The target is a dioxygenase from Mycobacteroides.

Target sequence: MSNLWPPVAAAAPPGFPDLAGYTKVNLAEYAQQTIGQLFVFDTPDGLHCEITEPHYRPLQFACHGALPGVPEGVDHVLAATMPAEDFATTSKNPVVEFGAPYGATRELSGALLPPMHYITALNITCAVDGAGMTACRYRSDDGARQYGFVLSPSGSAIL

Starting binder sequence: MKLSKKEILKEVPEEARKELKEVAKAFKEEGIKPKEEIIEWEVNASLSYYFRLLLMENGVKRSKFKPEDFKGREKVLEEFKKLLK

This is the structural model for those sequences.
Amino acid sequence: MSNLWPPVAAAAPPGFPDLAGYTKVNLAEYAQQTIGQLFVFDTPDGLHCEITEPHYRPLQFACHGALPGVPEGVDHVLAATMPAEDFATTSKNPVVEFGAPYGATRELSGALLPPMHYITALNITCAVDGAGMTACRYRSDDGARQYGFVLSPSGSAIL
Amino acid sequence: MKLSKKEILKEVPEEARKELKEVAKAFKEEGIKPKEEIIEWEVNASLSYYFRLLLMENGVKRSKFKPEDFKGREKVLEEFKKLLK
Repeated sequence: MSNLWPPVAAAAPPGFPDLAGYTKVNLAEYAQQTIGQLFVFDTPDGLHCEITEPHYRPLQFACHGALPGVPEGVDHVLAATMPAEDFATTSKNPVVEFGAPYGATRELSGALLPPMHYITALNITCAVDGAGMTACRYRSDDGARQYGFVLSPSGSAIL
Repeated sequence: MKLSKKEILKEVPEEARKELKEVAKAFKEEGIKPKEEIIEWEVNASLSYYFRLLLMENGVKRSKFKPEDFKGREKVLEEFKKLLK
């Protein structure tokens, strides 16, 4: 089975950062006018990211651009909630994946998320450190359900 | 009766088009005229979502697909723009 991640370097990819020392941004500065909720931000490293719960689709968050710590040609990472397979339950299945099925054509640009800042919307927090890390995580109110990704030059990981 | 890779690729644009008709209706009902980048984003998001949904429903691995497999976006976008006018 092929590994979609770069070969293991001397250091393991980082986990979601401790937000002590980070500053929370004003969410309204990132809102886009659309049906449903859409918040868009740019990272210091030139990624374009969004957090959204569109009218007809479940919650998702994603980044695209020159992703650090991933195989060449991979320019998109997405985390989303998908319906339960049998539809007999209300549970949702998280999906985190690298690669865009219809290309990396996300052309939304937003306000900068400055280094050592984070944005929180829809139970999703994205943080950037100014050294090439961008990390995004969904965390349910009770903390029991978490998923997301960490992007960094030392390697990227699914949470 | 699981769909094959080829059948999934044929159905994704059709499912996206159905959803985007409802999205366009919602934009009109709310009186929102979306910017071009939002229009393109909505199309890409819908196609991506229905691709993931059909993979899950049919038990088909993402790794079976290559970037060149994904066709039909341009026609879906064109139709969506017409609905928004």

All structures and binding outcomes here come from prediction rather than measurement.

## Mutant 1

The first mutations in the binder are Ile32 to Gln, Asn44 to Leu and Lys71 to Leu. Loop residue Ile32 rests against target Gln33, Asn44 in helix 2 hydrogen-bonds to target Thr105, and Lys71 grazes target Tyr102. Modeling suggests that the binder loses affinity. Gln32 keeps its contact, but Leu44 cannot hydrogen-bond through its side chain, a possible cost, and the binder shifts. The starting sequence remains the best design so far.

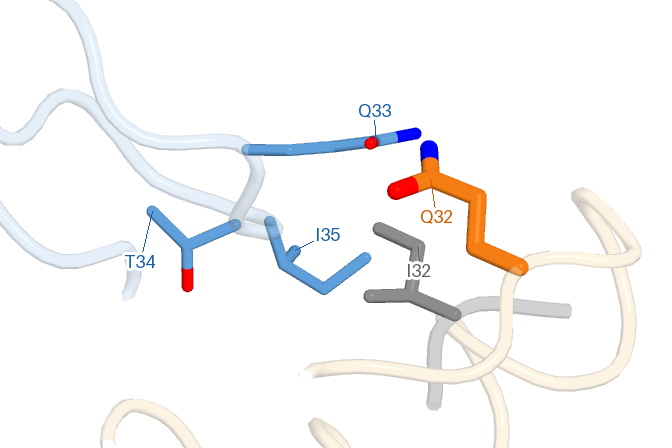
Ile32 to Gln near target Gln33, Thr34 and Ile35, with the old side chain gray, the new one orange and target residues blue. Each close-up shows one of several predicted models, with close polar atoms joined by dashes; the text follows the consensus of the predictions, so the two can differ.

## Mutant 2

Helix 2 receives Glu37 to Gln, Ser46 to Val and Met56 to Arg. Glu37 contacts target Leu108, Ser46 skims target Arg57, and Met56 lies against target Met82 and Pro83. The predicted effect is to reduce binding. The binder moves, and although Gln37 gains a backbone partner in target Ser109, Arg56 leaves the nonpolar patch for target Asp86. A charged side chain probably suits that patch poorly.

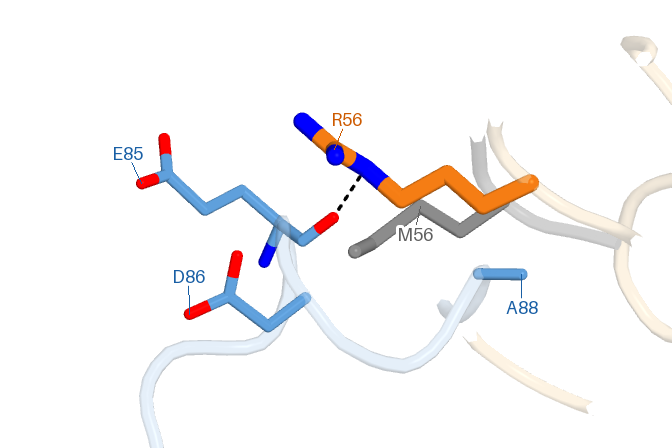
Met56 to Arg near target Glu85, Asp86 and Ala88, with the old binder laid onto the new pose.

## Mutant 3

This mutant combines Val23 to Thr, Glu40 to Arg and Phe51 to Tyr. Val23 in helix 1 contacts target Tyr56, Glu40 has no lasting partner, and Phe51 meets target Pro101. The resulting binder is predicted to be about as tight as the best design so far, which stays. In a shifted pose, Arg40 forms a salt bridge with target Glu107, while Thr23 and Tyr51 pull away. Gain and loss may cancel.

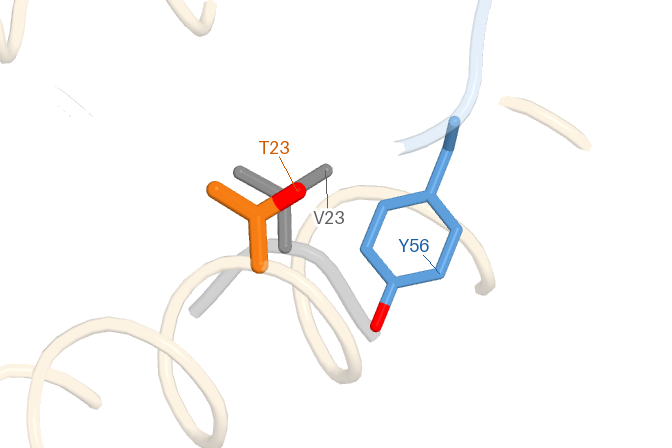
Val23 to Thr beside target Tyr56.

## Mutant 4

Next come Glu22 to Lys, Ile32 to Val and Leu53 to Tyr, at positions touching target Tyr56, Gln33 and the Met82–Pro83 patch, respectively. This mutant is probably looser than the best design so far, by prediction. Lys22 and Val32 stay in contact, but Tyr53 finds no stable partner and the binder shifts. The larger, more polar ring may fit the patch less well than leucine.

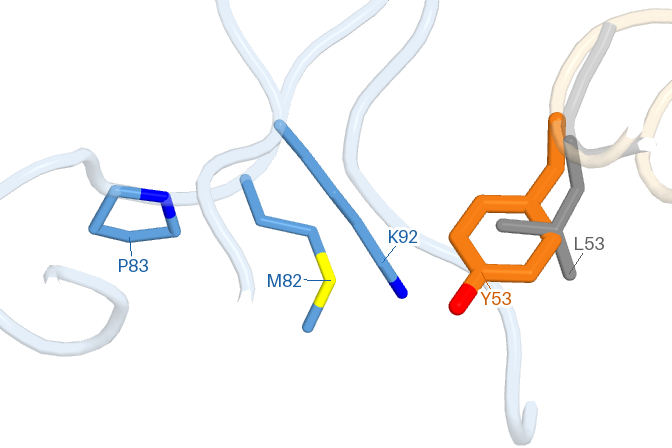
Leu53 to Tyr near target Met82, Pro83 and Lys92.

## Mutant 5

Glu40 to Asp and Glu42 to Asp shorten acidic side chains in helix 2. Glu40 is unengaged, whereas Glu42 hydrogen-bonds to target Thr34 and forms a salt bridge with target Arg57. Modeling suggests a loss of affinity. Asp42 keeps only the salt bridge, and binder Trp41 loses its hydrogen bond to target Glu50. Shorter reach, or aspartate's lower helix propensity, could be responsible.

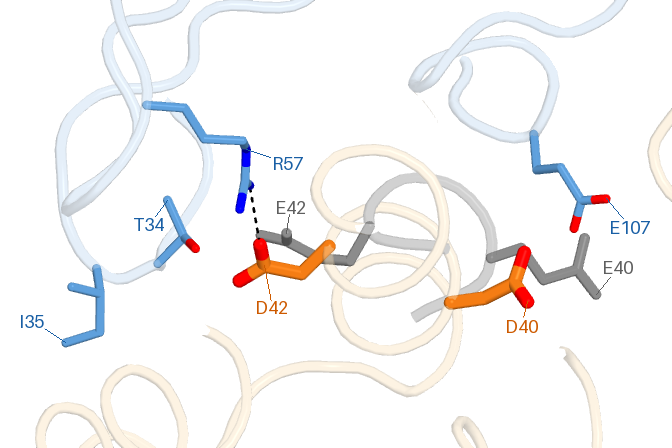
Glu42 to Asp and Glu40 to Asp, with target Thr34, Ile35, Arg57 and Glu107.

## Mutant 6

The mutations are Glu19 to Asp, Val23 to Met and Leu47 to Val. Glu19 pairs with target Arg57 and, like Val23, touches target Tyr56, while Leu47 contacts target Tyr102. Together they leave predicted binding as it was, and none is kept. Asp19 loses the salt bridge, Met23 only brushes the ring, and Val47 retains its contact. This part of helix 1 appears tolerant.

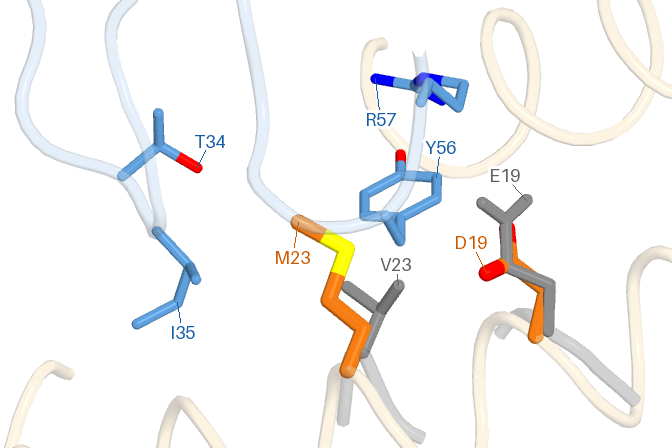
Glu19 to Asp and Val23 to Met, with target Thr34, Ile35, Tyr56 and Arg57.

## Mutant 7

Here the binder takes Glu42 to Ala, Leu53 to Gln and Arg62 to Lys. Glu42 engages target Thr34 and Arg57, Leu53 covers target Met82 and Pro83, and Arg62 lies loosely near target Glu97. The result is a looser predicted binder than the best design so far. Ala42 has no stable partner, Gln53 leaves the patch, and the pose changes. Losing either the salt bridge or the nonpolar contact could explain this.

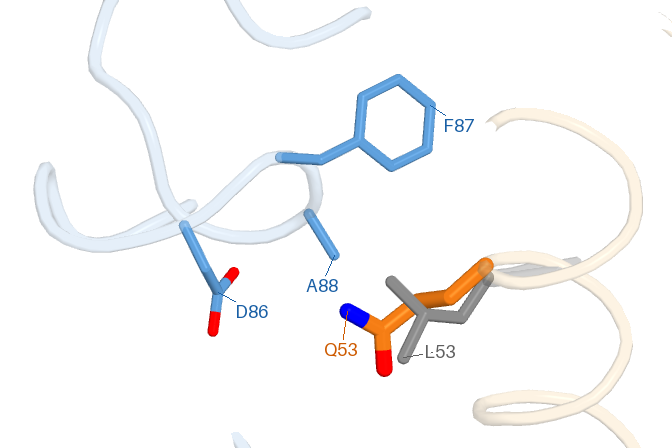
Leu53 to Gln near target Asp86, Phe87 and Ala88, with the old binder laid onto the new pose.

## Mutant 8

This mutant carries Glu42 to Pro, Ala45 to Gln and Phe70 to Leu. Glu42 pairs with target Arg57, Ala45 grazes target Arg57 and Gln60, and loop residue Phe70 lies against target Pro101 and Tyr102. The prediction is for far looser binding. Gln45 hydrogen-bonds to target Gln60, but Pro42 and Leu70 both disengage and the binder shifts. Proline lacks a backbone amide hydrogen and may also distort helix 2.

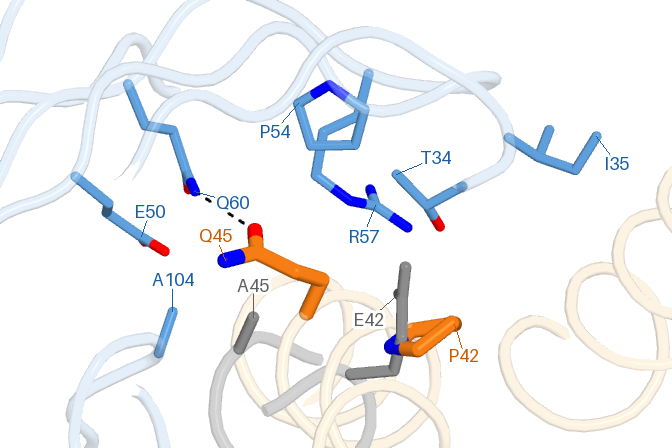
Ala45 to Gln and Glu42 to Pro, with surrounding target residues including Thr34, Arg57 and Gln60.

## Mutant 9

Glu37 to Gln now joins Phe70 to Tyr and Arg73 to Glu. Glu37 touches target Leu108, Phe70 touches target Pro101 and Tyr102, and Arg73 in helix 3 hydrogen-bonds to target Thr105. Modeling suggests that the binder gains affinity, and this becomes the best design so far. Glu73 forms a salt bridge with target Arg106 and a hydrogen bond to the backbone of target Ala104. Gln37 bonds to the backbone of target Glu107, and Tyr70 covers target Tyr102 and Gly103. The charge reversal plausibly helps, though it is not tested alone.

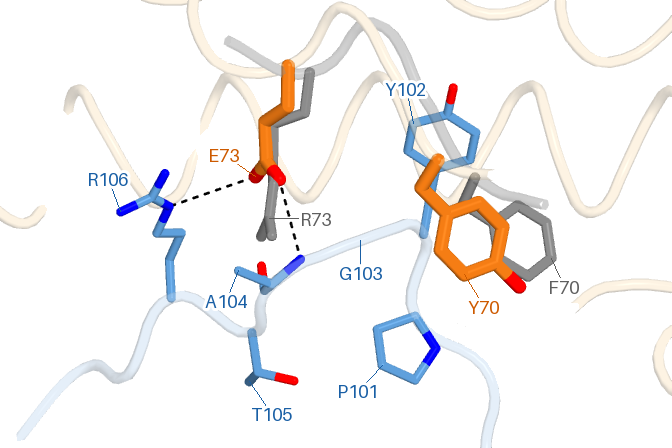
Arg73 to Glu and Phe70 to Tyr along target Pro101 to Arg106.

## Mutant 10

The next mutations are Phe27 to Tyr and Ala45 to Asn. Phe27 in helix 1 rests on target Thr34 and Ile35, and Ala45 only skims target Arg57. The pair boosts predicted binding, and both are carried forward. Tyr27 preserves the ring's contacts, while Asn45 reaches target Arg57 and hydrogen-bonds to it. Added polar contact there may outweigh the loss of the bond between binder Glu42 and target Thr34.

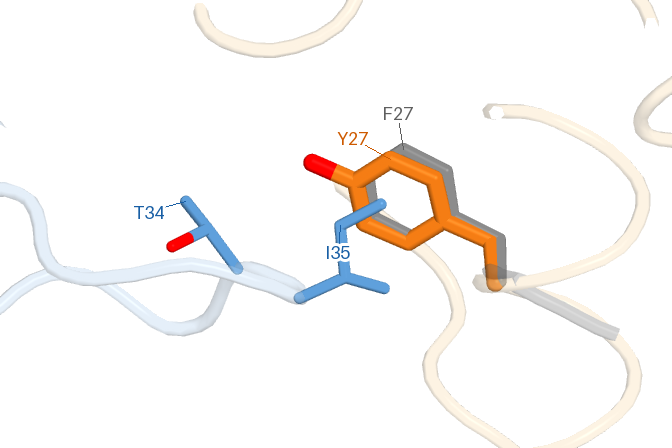
Phe27 to Tyr beside target Thr34 and Ile35.

## Mutant 11

Under evaluation are Glu14 to Lys, Ser48 to Asp and Tyr70 to Phe. Glu14 has no lasting partner, Ser48 hydrogen-bonds to the backbone of target Tyr102, and Tyr70 covers target Tyr102 and Gly103. Predicted binding matches that of the best design so far, which stays. Asp48 keeps the hydrogen bond and Phe70 the same contacts, suggesting that the ring at position 70 matters more than its hydroxyl.

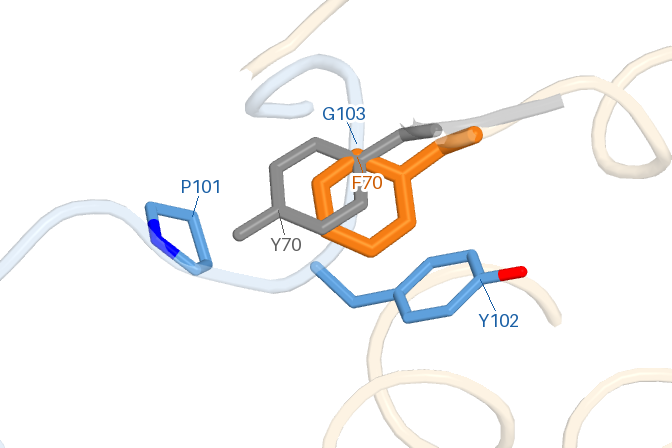
Tyr70 to Phe beside target Pro101, Tyr102 and Gly103.

## Mutant 12

This mutant has Glu22 to Lys, Asn44 to Gln and Met56 to Leu. Glu22 touches target Tyr56, and Met56 touches target Met82. Asn44 contacts target Arg106 and bonds to the backbone of target Tyr102 and Ala104. The computed outcome is probably tighter binding, making this the best design so far. Lys22 and Leu56 keep the same partners, while Gln44 gives up the backbone bonds and lies against target Pro101 and Arg106. These contacts do not clearly explain the gain.

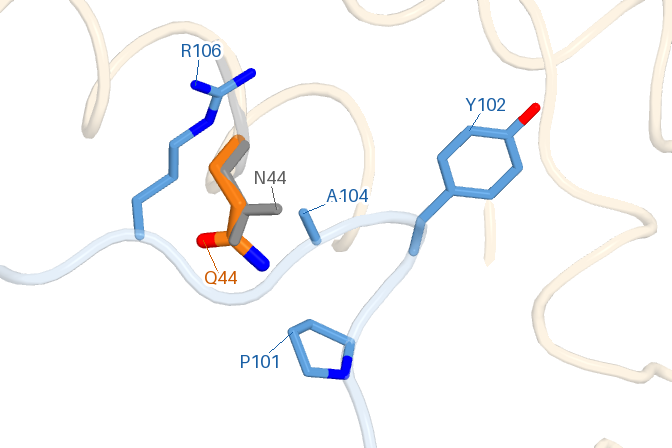
Asn44 to Gln among target Pro101, Tyr102, Ala104 and Arg106.

## Mutant 13

Ile38 to Ser accompanies Glu42 to Asp in helix 2. Ile38 contacts target Gln32, and Glu42 pairs with target Arg57. Modeling suggests a large loss of affinity. Small, polar Ser38 only brushes the target's loop, so lost packing is a plausible cause. Asp42 again keeps the salt bridge, hinting that charge alone may not suffice at this position.

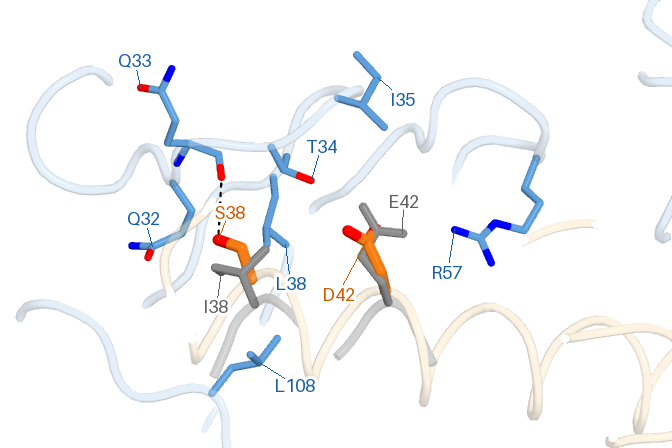
Ile38 to Ser and Glu42 to Asp, with target residues including Gln32, Thr34 and Arg57.

## Mutant 14

The binder receives Glu42 to Gln, Tyr49 to Arg and Glu73 to Leu. The glutamates pair with target Arg57 and Arg106, respectively, and Tyr49 spans target Arg57, Pro58 and Met82. These mutations greatly reduce predicted binding. Both salt bridges vanish, and Arg49, despite bonding to target Gln60, places a positive charge beside target Arg57. Lost attraction and new repulsion probably add together.

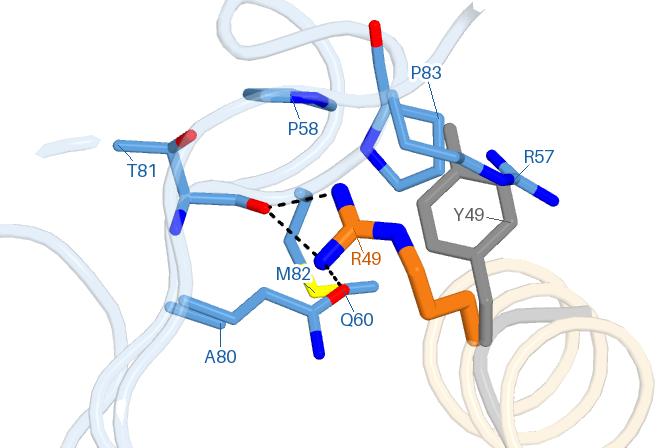
Tyr49 to Arg, with target residues including Arg57, Pro58, Gln60 and Met82.

## Mutant 15

The mutations here are Lys22 to Leu and Glu40 to Tyr, at positions touching target Tyr56 and Arg106, respectively. The resulting binder is predicted to be as tight as the best design so far, which is retained. Both new side chains keep those partners, so neither position seems to need a charge.

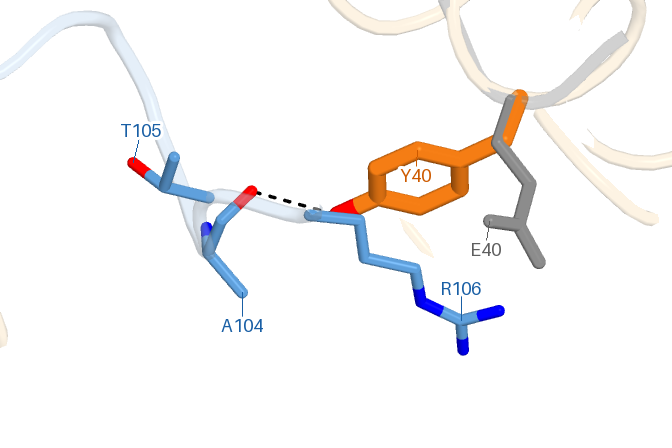
Glu40 to Tyr near target Ala104, Thr105 and Arg106.

## Mutant 16

This mutant combines Glu19 to Asp, Leu47 to Ala and Phe51 to Tyr. Glu19 contacts target Tyr56 and Arg57, while Leu47 and Phe51 both meet target Tyr102. Binding is probably looser, by prediction. Asp19 keeps its salt bridge and Tyr51 its contact, but Ala47 disengages, and binder Glu73 loses its salt bridge to target Arg106. Asp19 and Tyr51 each appeared earlier in a neutral mutant, which casts suspicion on Ala47 without isolating it.

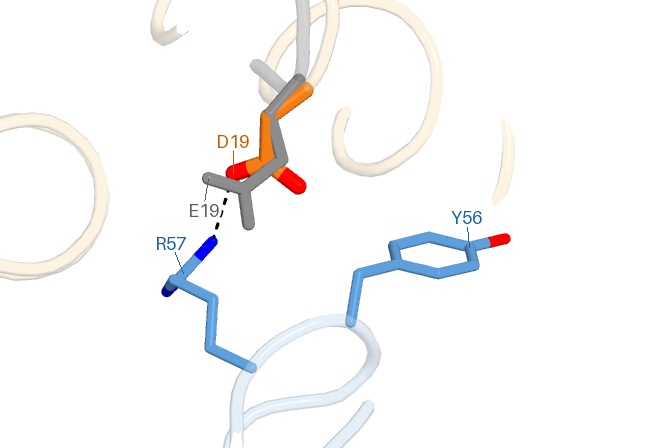
Glu19 to Asp beside target Tyr56 and Arg57.

## What the predictions favor

The best design overall is mutant 12, which includes the mutations of mutants 9 and 10. It is predicted to bind far better than the start, with a confidently modeled interface.

Final binder sequence: MKLSKKEILKEVPEEARKELKKVAKAYKEEGIKPKEQIIEWEVQNSLSYYFRLLLLENGVKRSKFKPEDYKGEEKVLEEFKKLLK

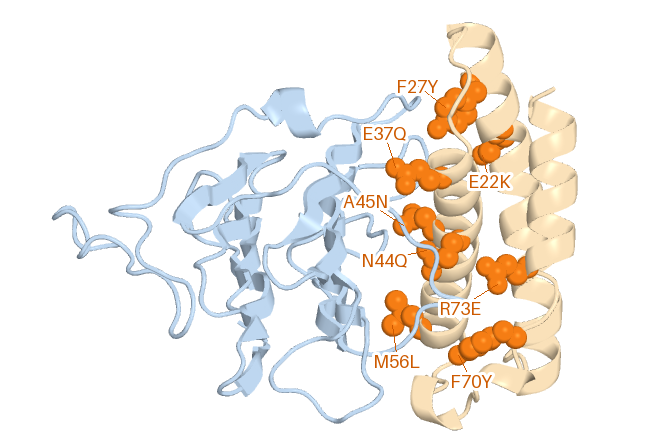
The whole final complex, with the target pale blue, the binder pale orange and side chains that differ from the start as orange spheres.

The predictions favor acidic and polar partners for the target's arginines: binder Glu42 and Asn45 at Arg57, and binder Glu73 at Arg106. Every mutant that replaces Glu42 has weaker predicted binding, though each carries other mutations too.

Around these, the models favor nonpolar and aromatic packing. Binder Leu53 and Leu56 cover target Met82, and binder Tyr49 spans target Arg57, Pro58 and Met82. Binder Tyr27 and Ile38 meet the target loop from Gln32 to Ile35. Target Tyr102 appears best served by an aromatic ring at binder position 70 and leucine or valine at 47. Binder Trp41, never mutated, lies across target Leu38, Glu50, Thr52, Pro54 and Leu108, while binder positions 22 and 40 accept varied side chains.

The predictions argue against a positive charge beside target Arg57, polar or charged groups on the target's Met82 patch, proline within helix 2, and very small side chains at binder positions 38 and 47.